The target is a DUF4351 domain-containing protein from a Planctomycetaceae bacterium.

Target sequence: MKESVTYQAILKEGREEGREEGREEGREEEARRILLALGTKRFGKPSTKVRRTVASITEPAVFEGLATRMLDVKSWADLLAQIE

Starting nanobody, numbered sequentially along the chain: EVQLLESGGGLVQAGDSLRLSCAASGRTSDIKGMGWFRQAPGKEREFVAAIRLALNIIYYADSVKGRFTISRDNAKNTVYLQMNSLKPEDTAIYYCAAILSLLGKRRDDADSYDYWGQGTQVTVSS

Structure prediction before any mutation:
Amino acid sequence: MKESVTYQAILKEGREEGREEGREEGREEEARRILLALGTKRFGKPSTKVRRTVASITEPAVFEGLATRMLDVKSWADLLAQIE
Amino acid sequence: EVQLLESGGGLVQAGDSLRLSCAASGRTSDIKGMGWFRQAPGKEREFVAAIRLALNIIYYADSVKGRFTISRDNAKNTVYLQMNSLKPEDTAIYYCAAILSLLGKRRDDADSYDYWGQGTQVTVSS
Repeated sequence: MKESVTYQAILKEGREEGREEGREEGREEEARRILLALGTKRFGKPSTKVRRTVASITEPAVFEGLATRMLDVKSWADLLAQIE
Repeated sequence: EVQLLESGGGLVQAGDSLRLSCAASGRTSDIKGMGWFRQAPGKEREFVAAIRLALNIIYYADSVKGRFTISRDNAKNTVYLQMNSLKPEDTAIYYCAAILSLLGKRRDDADSYDYWGQGTQVTVSS
């Protein structure tokens, strides 16, 4: 009822909102929040270093790619090594 | 250090196809993304296409979508740009570029790219 339902609702809301110049920034913020929620569920609370690394990602598609790869790795460190 | 070497440029007629290659050498395991930019005479360098290697994310500029395809050969540390349905407006020097970290980087921002090739000329006559 909590995190899983929220993830789907967040994705739907992001797709429904119209926008112009701020759309990529809003998409980035939404994608970052989702990645952190999913990774926390799978790997546990992110360290300060992990949070800083995730905060430095600016391309929304990178978050989606990392979310897909999350099934293939066992830790935050292994996940983020693919982009650092 | 990373070195990038473009090849495959030339003179073609409108409607023709051309395939550019960018071979990477040196510390190629550090490369996280690659891109193609172009610069026509009197214009600023503009984004064409990019790939994020480990995640296999591909981007295109609107002006080339459906006509250009970026791809890679992992074994050879090479990316390609297949350019179909070429137009005179595609005439430019095409540059390959590489990014060593995706952090704080954007696909279409030339300042995001750490290494650049020398460029290869593509000329499309009508």

All structures and binding effects here are computed, not measured.

## Step 1: Position 106

The binder's Arg106, in CDR3, only brushes target Thr58 and Glu59. Is arginine 106 to alanine tolerated without loss of predicted affinity?

Result: No, predicted affinity drops. Alanine keeps just a faint touch on Glu59. A positive charge probably helps near this acidic residue, even without close contact.

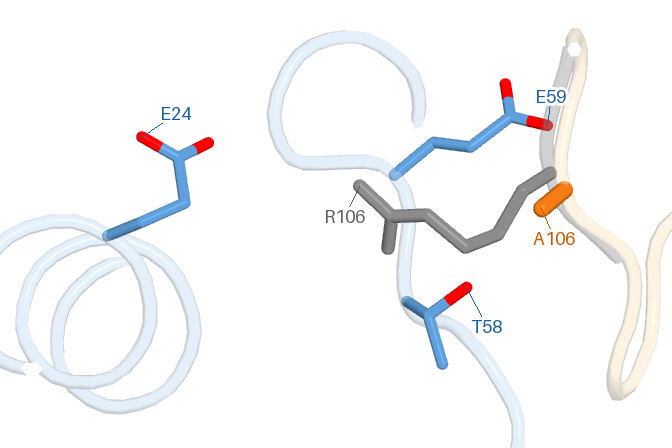
Arginine 106 to alanine near target Glu24, Thr58 and Glu59, with the old side chain gray, the new one orange and target residues blue. These views use one predicted model apiece and draw its polar contacts as dashes; the discussion ignores those that don't recur across predictions.

## Step 2: Positions 54 and 55

In CDR2, Ala54 rests against target Gln82, and Leu55 against target Val62, Gly65 and Leu66. In which direction do alanine 54 to proline and leucine 55 to valine push predicted binding?

Result: Sharply downward. No reliable binding pose emerges. Proline may distort the loop, or valine may be too short for the hydrophobic patch.

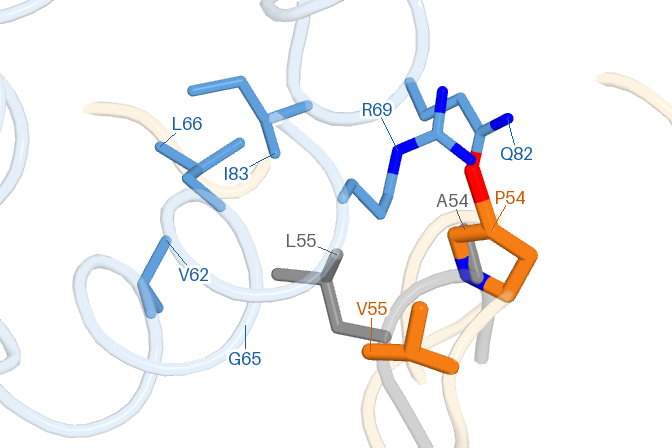
Alanine 54 to proline and leucine 55 to valine near target Val62, Gly65, Leu66 and Gln82.

## Step 3: Positions 104 and 110

In CDR3, Gly104 makes a backbone-to-backbone hydrogen bond with target Ser56, while Ala110 has no lasting target contact. With glycine 104 to asparagine and alanine 110 to leucine, is modelled binding tighter or looser?

Result: Tighter, and this becomes the parent sequence. Asn104 keeps the bond and also nestles against Ser56, while Leu110 stays clear of the target. The added contact may help, but neither mutation is tested alone.

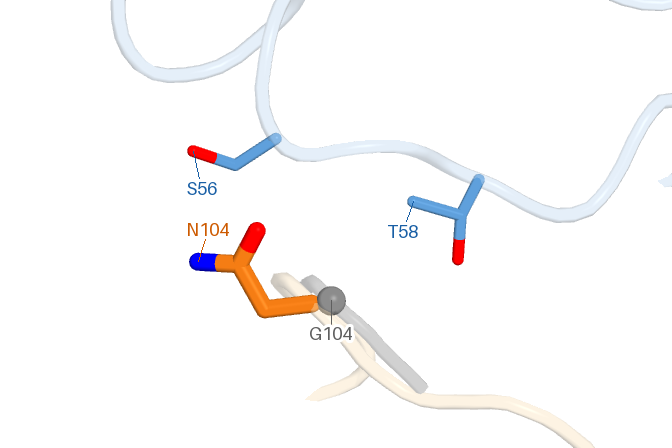
Glycine 104 to asparagine near target Ser56 and Thr58.

## Step 4: Positions 103 and 104

CDR3's Leu103 lies against target Thr53, Ser56 and Ile83, with Asn104 bonded to Ser56. What's the verdict on leucine 103 to isoleucine plus asparagine 104 to arginine?

Result: Unfavorable, with weaker predicted binding. Arg104 adds a hydrogen bond to Ser56, and binder Ser101 gains one to the backbone of target Ile83, but Ile103 retains only Ile83. The lost packing may outweigh the new bonds.

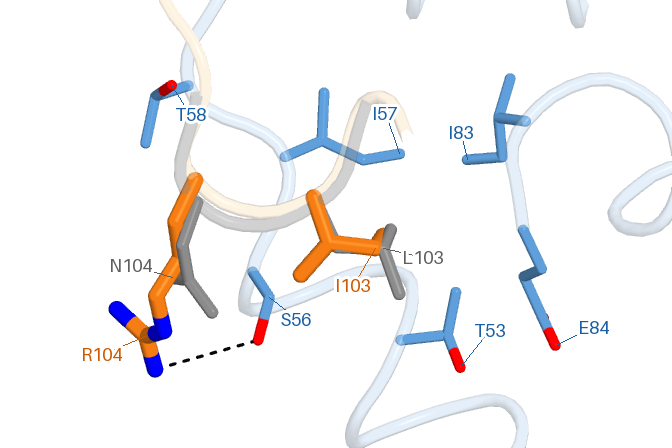
Leucine 103 to isoleucine and asparagine 104 to arginine near target Thr53, Ser56 and Ile83.

## Step 5: Positions 59 and 103

CDR2's Tyr59 leans on and hydrogen-bonds to target Glu59, and Leu103 meets target Thr53, Ser56 and Ile83. How does the variant with tyrosine 59 to threonine and leucine 103 to phenylalanine compare with the parent?

Result: It is predicted to bind far more weakly, with no dependable pose. Threonine may fall short of Glu59, and phenylalanine may crowd leucine's niche.

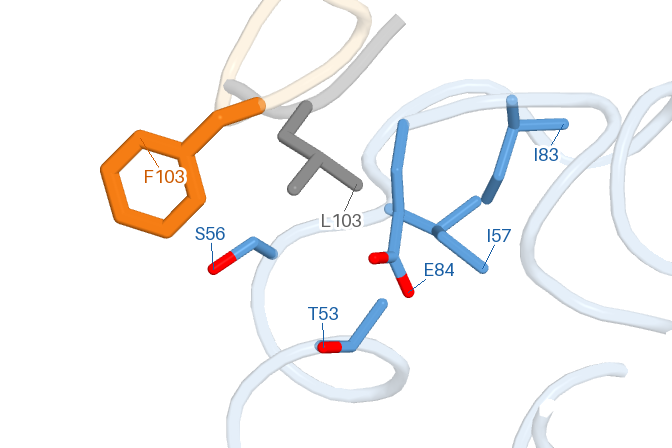
Leucine 103 to phenylalanine, laid onto the earlier design's pose, near target Thr53, Ser56 and Ile83.

## Step 6: Positions 57 and 104

CDR2's Ile57 sits against target Ala61 and Val62, and Asn104 against target Ser56. Does predicted affinity survive isoleucine 57 to tryptophan with asparagine 104 to tyrosine?

Result: No, it falls steeply, and the binder cannot be placed with confidence. Either aromatic ring could be too bulky.

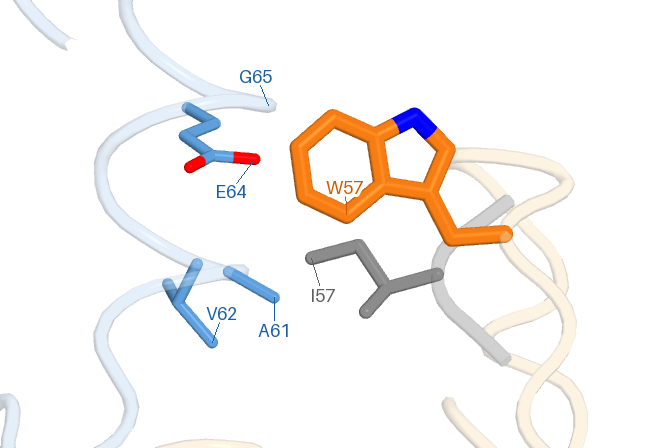
Isoleucine 57 to tryptophan near target Ala61, Val62, Glu64 and Gly65.

## Step 7: Position 106

In the current parent, Arg106 forms a salt bridge with target Glu28, contacts target Thr58 and hydrogen-bonds to its backbone. Which way does arginine 106 to lysine move predicted binding?

Result: It stays about level, and the parent is kept. Lysine merely grazes Thr58 and Glu59. Alongside the alanine result, this suggests that charge matters more than those particular bonds.

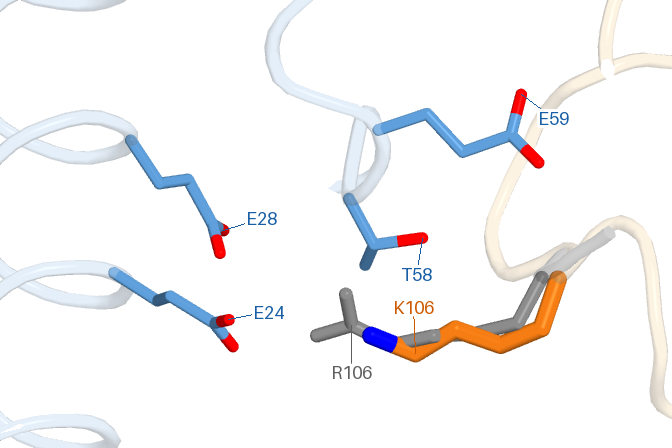
Arginine 106 to lysine near target Glu24, Glu28, Thr58 and Glu59.

## Step 8: Position 55

The binder's Leu55 covers target Val62 and Gly65. Does leucine 55 to asparagine tighten or loosen modelled binding?

Result: It loosens it greatly, leaving no trustworthy pose. Asparagine is close to leucine in size but polar, so this patch likely needs a hydrophobic partner.

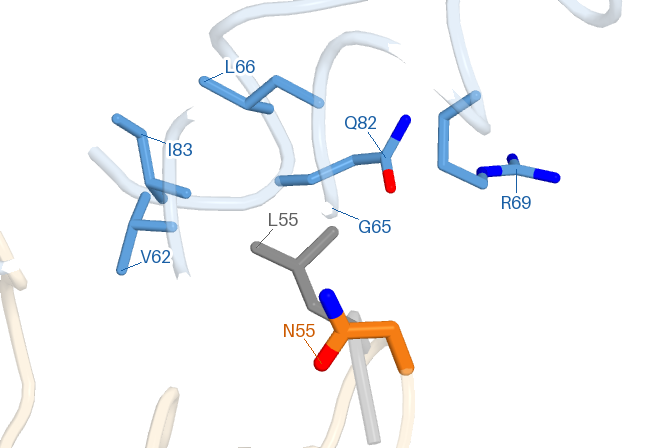
Leucine 55 to asparagine, laid onto the earlier design's pose, near target Val62, Gly65 and Leu66.

## Step 9: Position 99

CDR3's Ile99 has no persistent contact with the target. What's the verdict on isoleucine 99 to arginine?

Result: Strongly unfavorable for predicted binding, with no reliable pose. Contacts don't explain this, though the new charge may sit poorly among this parent's neighboring side chains.

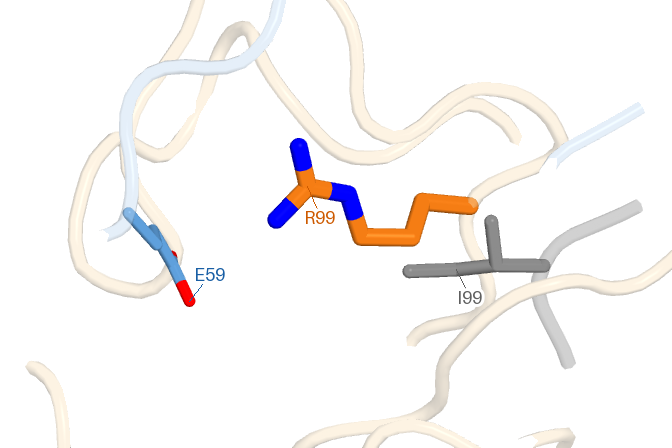
Isoleucine 99 to arginine near target Glu59.

## Step 10: Position 103

The binder's Leu103 bridges target Thr53, Ser56 and Ile83. How does the leucine 103 to tyrosine variant compare with the parent?

Result: Its computed binding is much weaker. Tyrosine keeps Thr53 and Ser56, but both it and binder Lys32 lose contact with Ile83, although binder Ser101 gains a hydrogen bond to that residue's backbone. Leucine's shape seems best suited to spanning both sides of this site.

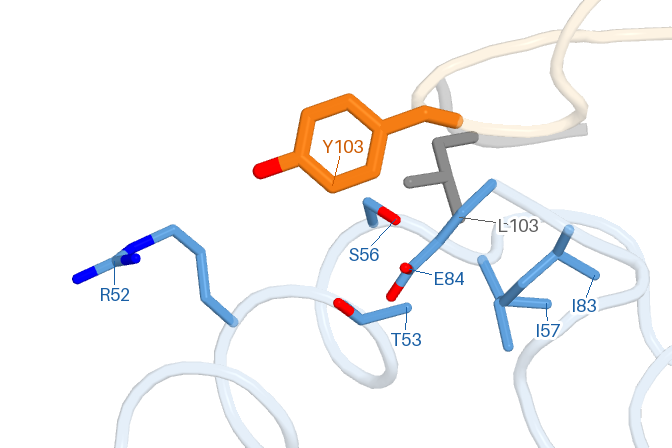
Leucine 103 to tyrosine near target Thr53, Ser56 and Ile83.

## Step 11: Positions 52 and 107

CDR2's Arg52 forms a salt bridge with target Glu59, which also hydrogen-bonds to the backbone of CDR3's Arg107. Are arginine 52 to tyrosine and arginine 107 to lysine tolerated without loss of predicted affinity?

Result: Yes, it even improves, and both mutations are carried forward. Tyr52 hydrogen-bonds to Glu59 and lies against it and target Val62, while Lys107 preserves the backbone bond. Binder Arg106 now presses on Glu59, and binder Tyr59 lets go of it. A ring offering both a bond and packing may suit this spot, though the mutations are not separated.

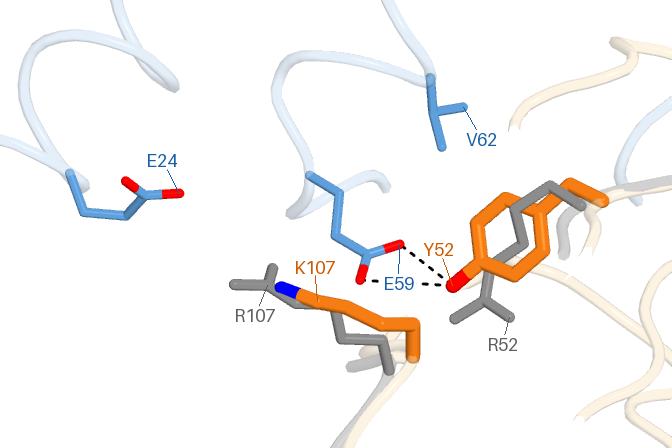
Arginine 52 to tyrosine and arginine 107 to lysine near target Glu24, Glu59 and Val62.

## Step 12: Positions 54 and 57

The binder's Ala54 now skims target Arg69 and Gln82, while its Ile57 contacts target Ala61 and Val62. In which direction do alanine 54 to tyrosine and isoleucine 57 to leucine push predicted binding?

Result: Far downward. Tyr54 lies against Arg69 and Gln82 and hydrogen-bonds to Arg69 and the backbone of target Leu79, and binder Leu103 reaches target Glu84. However, Leu57 loses Ala61. That loss, or strain from fitting the ring, may cost more than the new contacts earn.

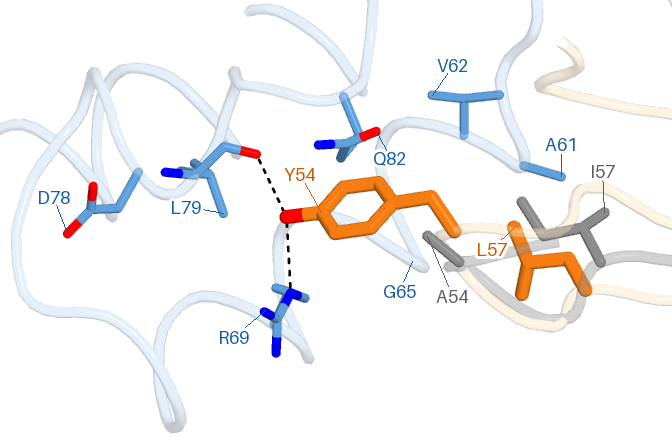
Alanine 54 to tyrosine and isoleucine 57 to leucine near target Ala61, Val62, Arg69, Leu79 and Gln82.

## Step 13: Positions 58 and 105

CDR2's Ile58 makes no regular target contact, and CDR3's Lys105 hydrogen-bonds through its backbone to target Thr58. With isoleucine 58 to leucine and lysine 105 to arginine, is modelled binding tighter or looser?

Result: Neither; it is about the same, and the parent stands. Leu58 stays off the target, Arg105 keeps the bond, and binder Leu103 picks up target Glu84. A backbone bond plausibly cares little about so mild a swap.

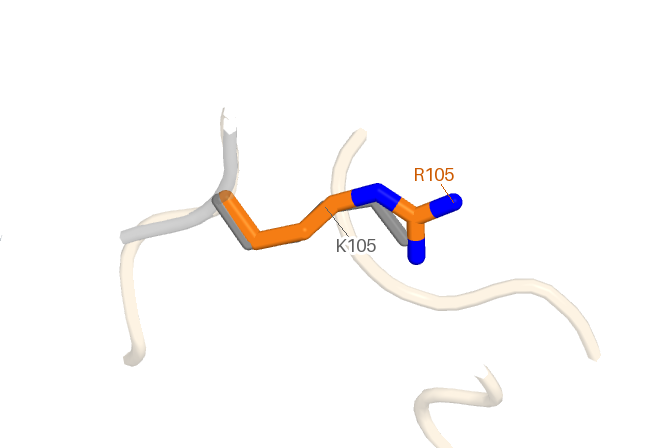
Lysine 105 to arginine, with no target residue close enough to be drawn.

## Step 14: Positions 59 and 101

The binder's Tyr59 now rests on target Ala61, and CDR3's Ser101 lightly touches target Ile83 and Glu84. What's the verdict on tyrosine 59 to lysine plus serine 101 to alanine?

Result: Very unfavorable for predicted binding, and no convincing pose remains. Losing either the tyrosine ring or the serine hydroxyl could be responsible.

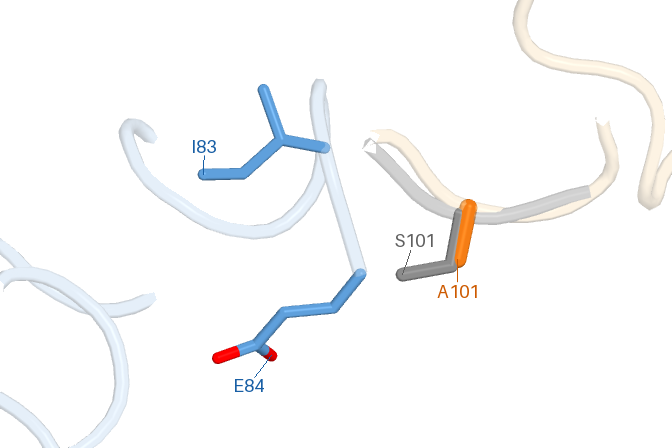
Serine 101 to alanine near target Ile83 and Glu84.

## Step 15: Position 99

Ile99 still has no lasting target contact, in a parent that now carries Tyr52 and Lys107. How does the isoleucine 99 to arginine variant compare here?

Result: It is predicted to bind more tightly and becomes the parent. Arg99 just reaches target Glu59, and binder Lys32 and Leu103 gain contact with target Glu84. Meanwhile Asn104 loses its packing against target Ser56, and Lys105 its bond to target Thr58. The reversal from step 9 shows that context matters: perhaps replacing Arg52 leaves room for another positive charge near Glu59.

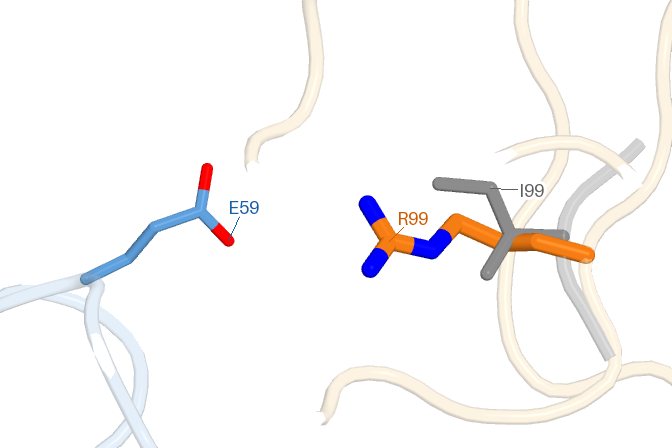
Isoleucine 99 to arginine near target Glu59.

## Step 16: Position 101

The binder's Ser101 sits at the fringe of target Ile83 and Glu84. Is serine 101 to glutamate tolerated without loss of predicted affinity?

Result: No, it declines. Glutamate makes the same faint contacts, but binder Leu103 loses Glu84. Repulsion between the glutamates is a likely cause.

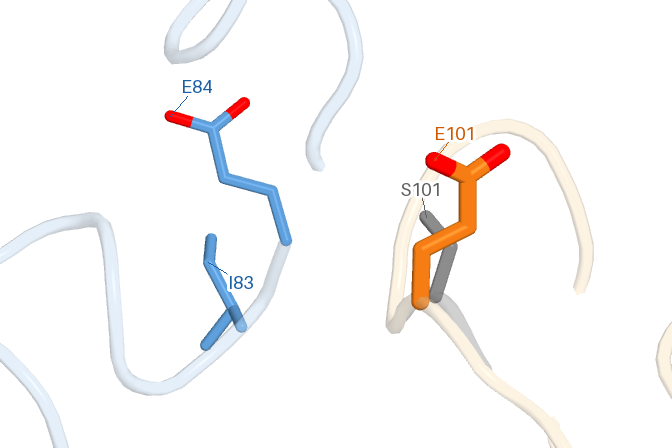
Serine 101 to glutamate near target Ile83 and Glu84.

## What this target wants

The best design comes from step 15 and carries Tyr52, Arg99, Asn104, Lys107 and Leu110. It is predicted to bind far better than the starting nanobody, with a confidently modelled interface.

Final sequence: EVQLLESGGGLVQAGDSLRLSCAASGRTSDIKGMGWFRQAPGKEREFVAAIYLALNIIYYADSVKGRFTISRDNAKNTVYLQMNSLKPEDTAIYYCAARLSLLNKRKDDLDSYDYWGQGTQVTVSS

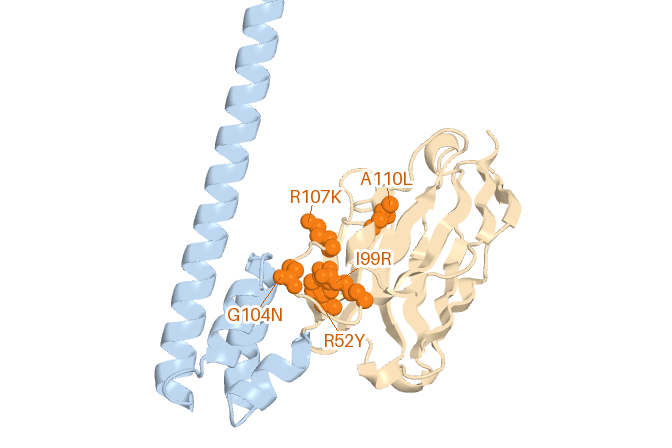
The final complex, with the target pale blue, the binder pale orange and side chains that differ from the start as orange spheres.

The predictions favor well-fitted aliphatic side chains: binder Leu55 and Ile57 on the target helix around Val62, and Leu103 spanning target Thr53, Ser56 and Ile83. Binder Lys32, Ala54 and Leu102 line the target's C-terminal end. Backbone hydrogen bonds tie binder positions 102, 104 and 107 to target Ile83, Ser56 and Glu59, respectively.

Around target Glu59, the models favor Tyr52 and a positive charge at binder position 106, with Arg99 helping only in the background containing Tyr52 and Lys107.

They disfavor asparagine at binder position 55, tyrosine at 103 and a negative charge at 101. Replacing the binder's Ala54, Ile57 or Tyr59 also fares badly, though only paired mutations test this. Extra hydrogen bonds do not rescue predicted binding in the variants that give up hydrophobic packing.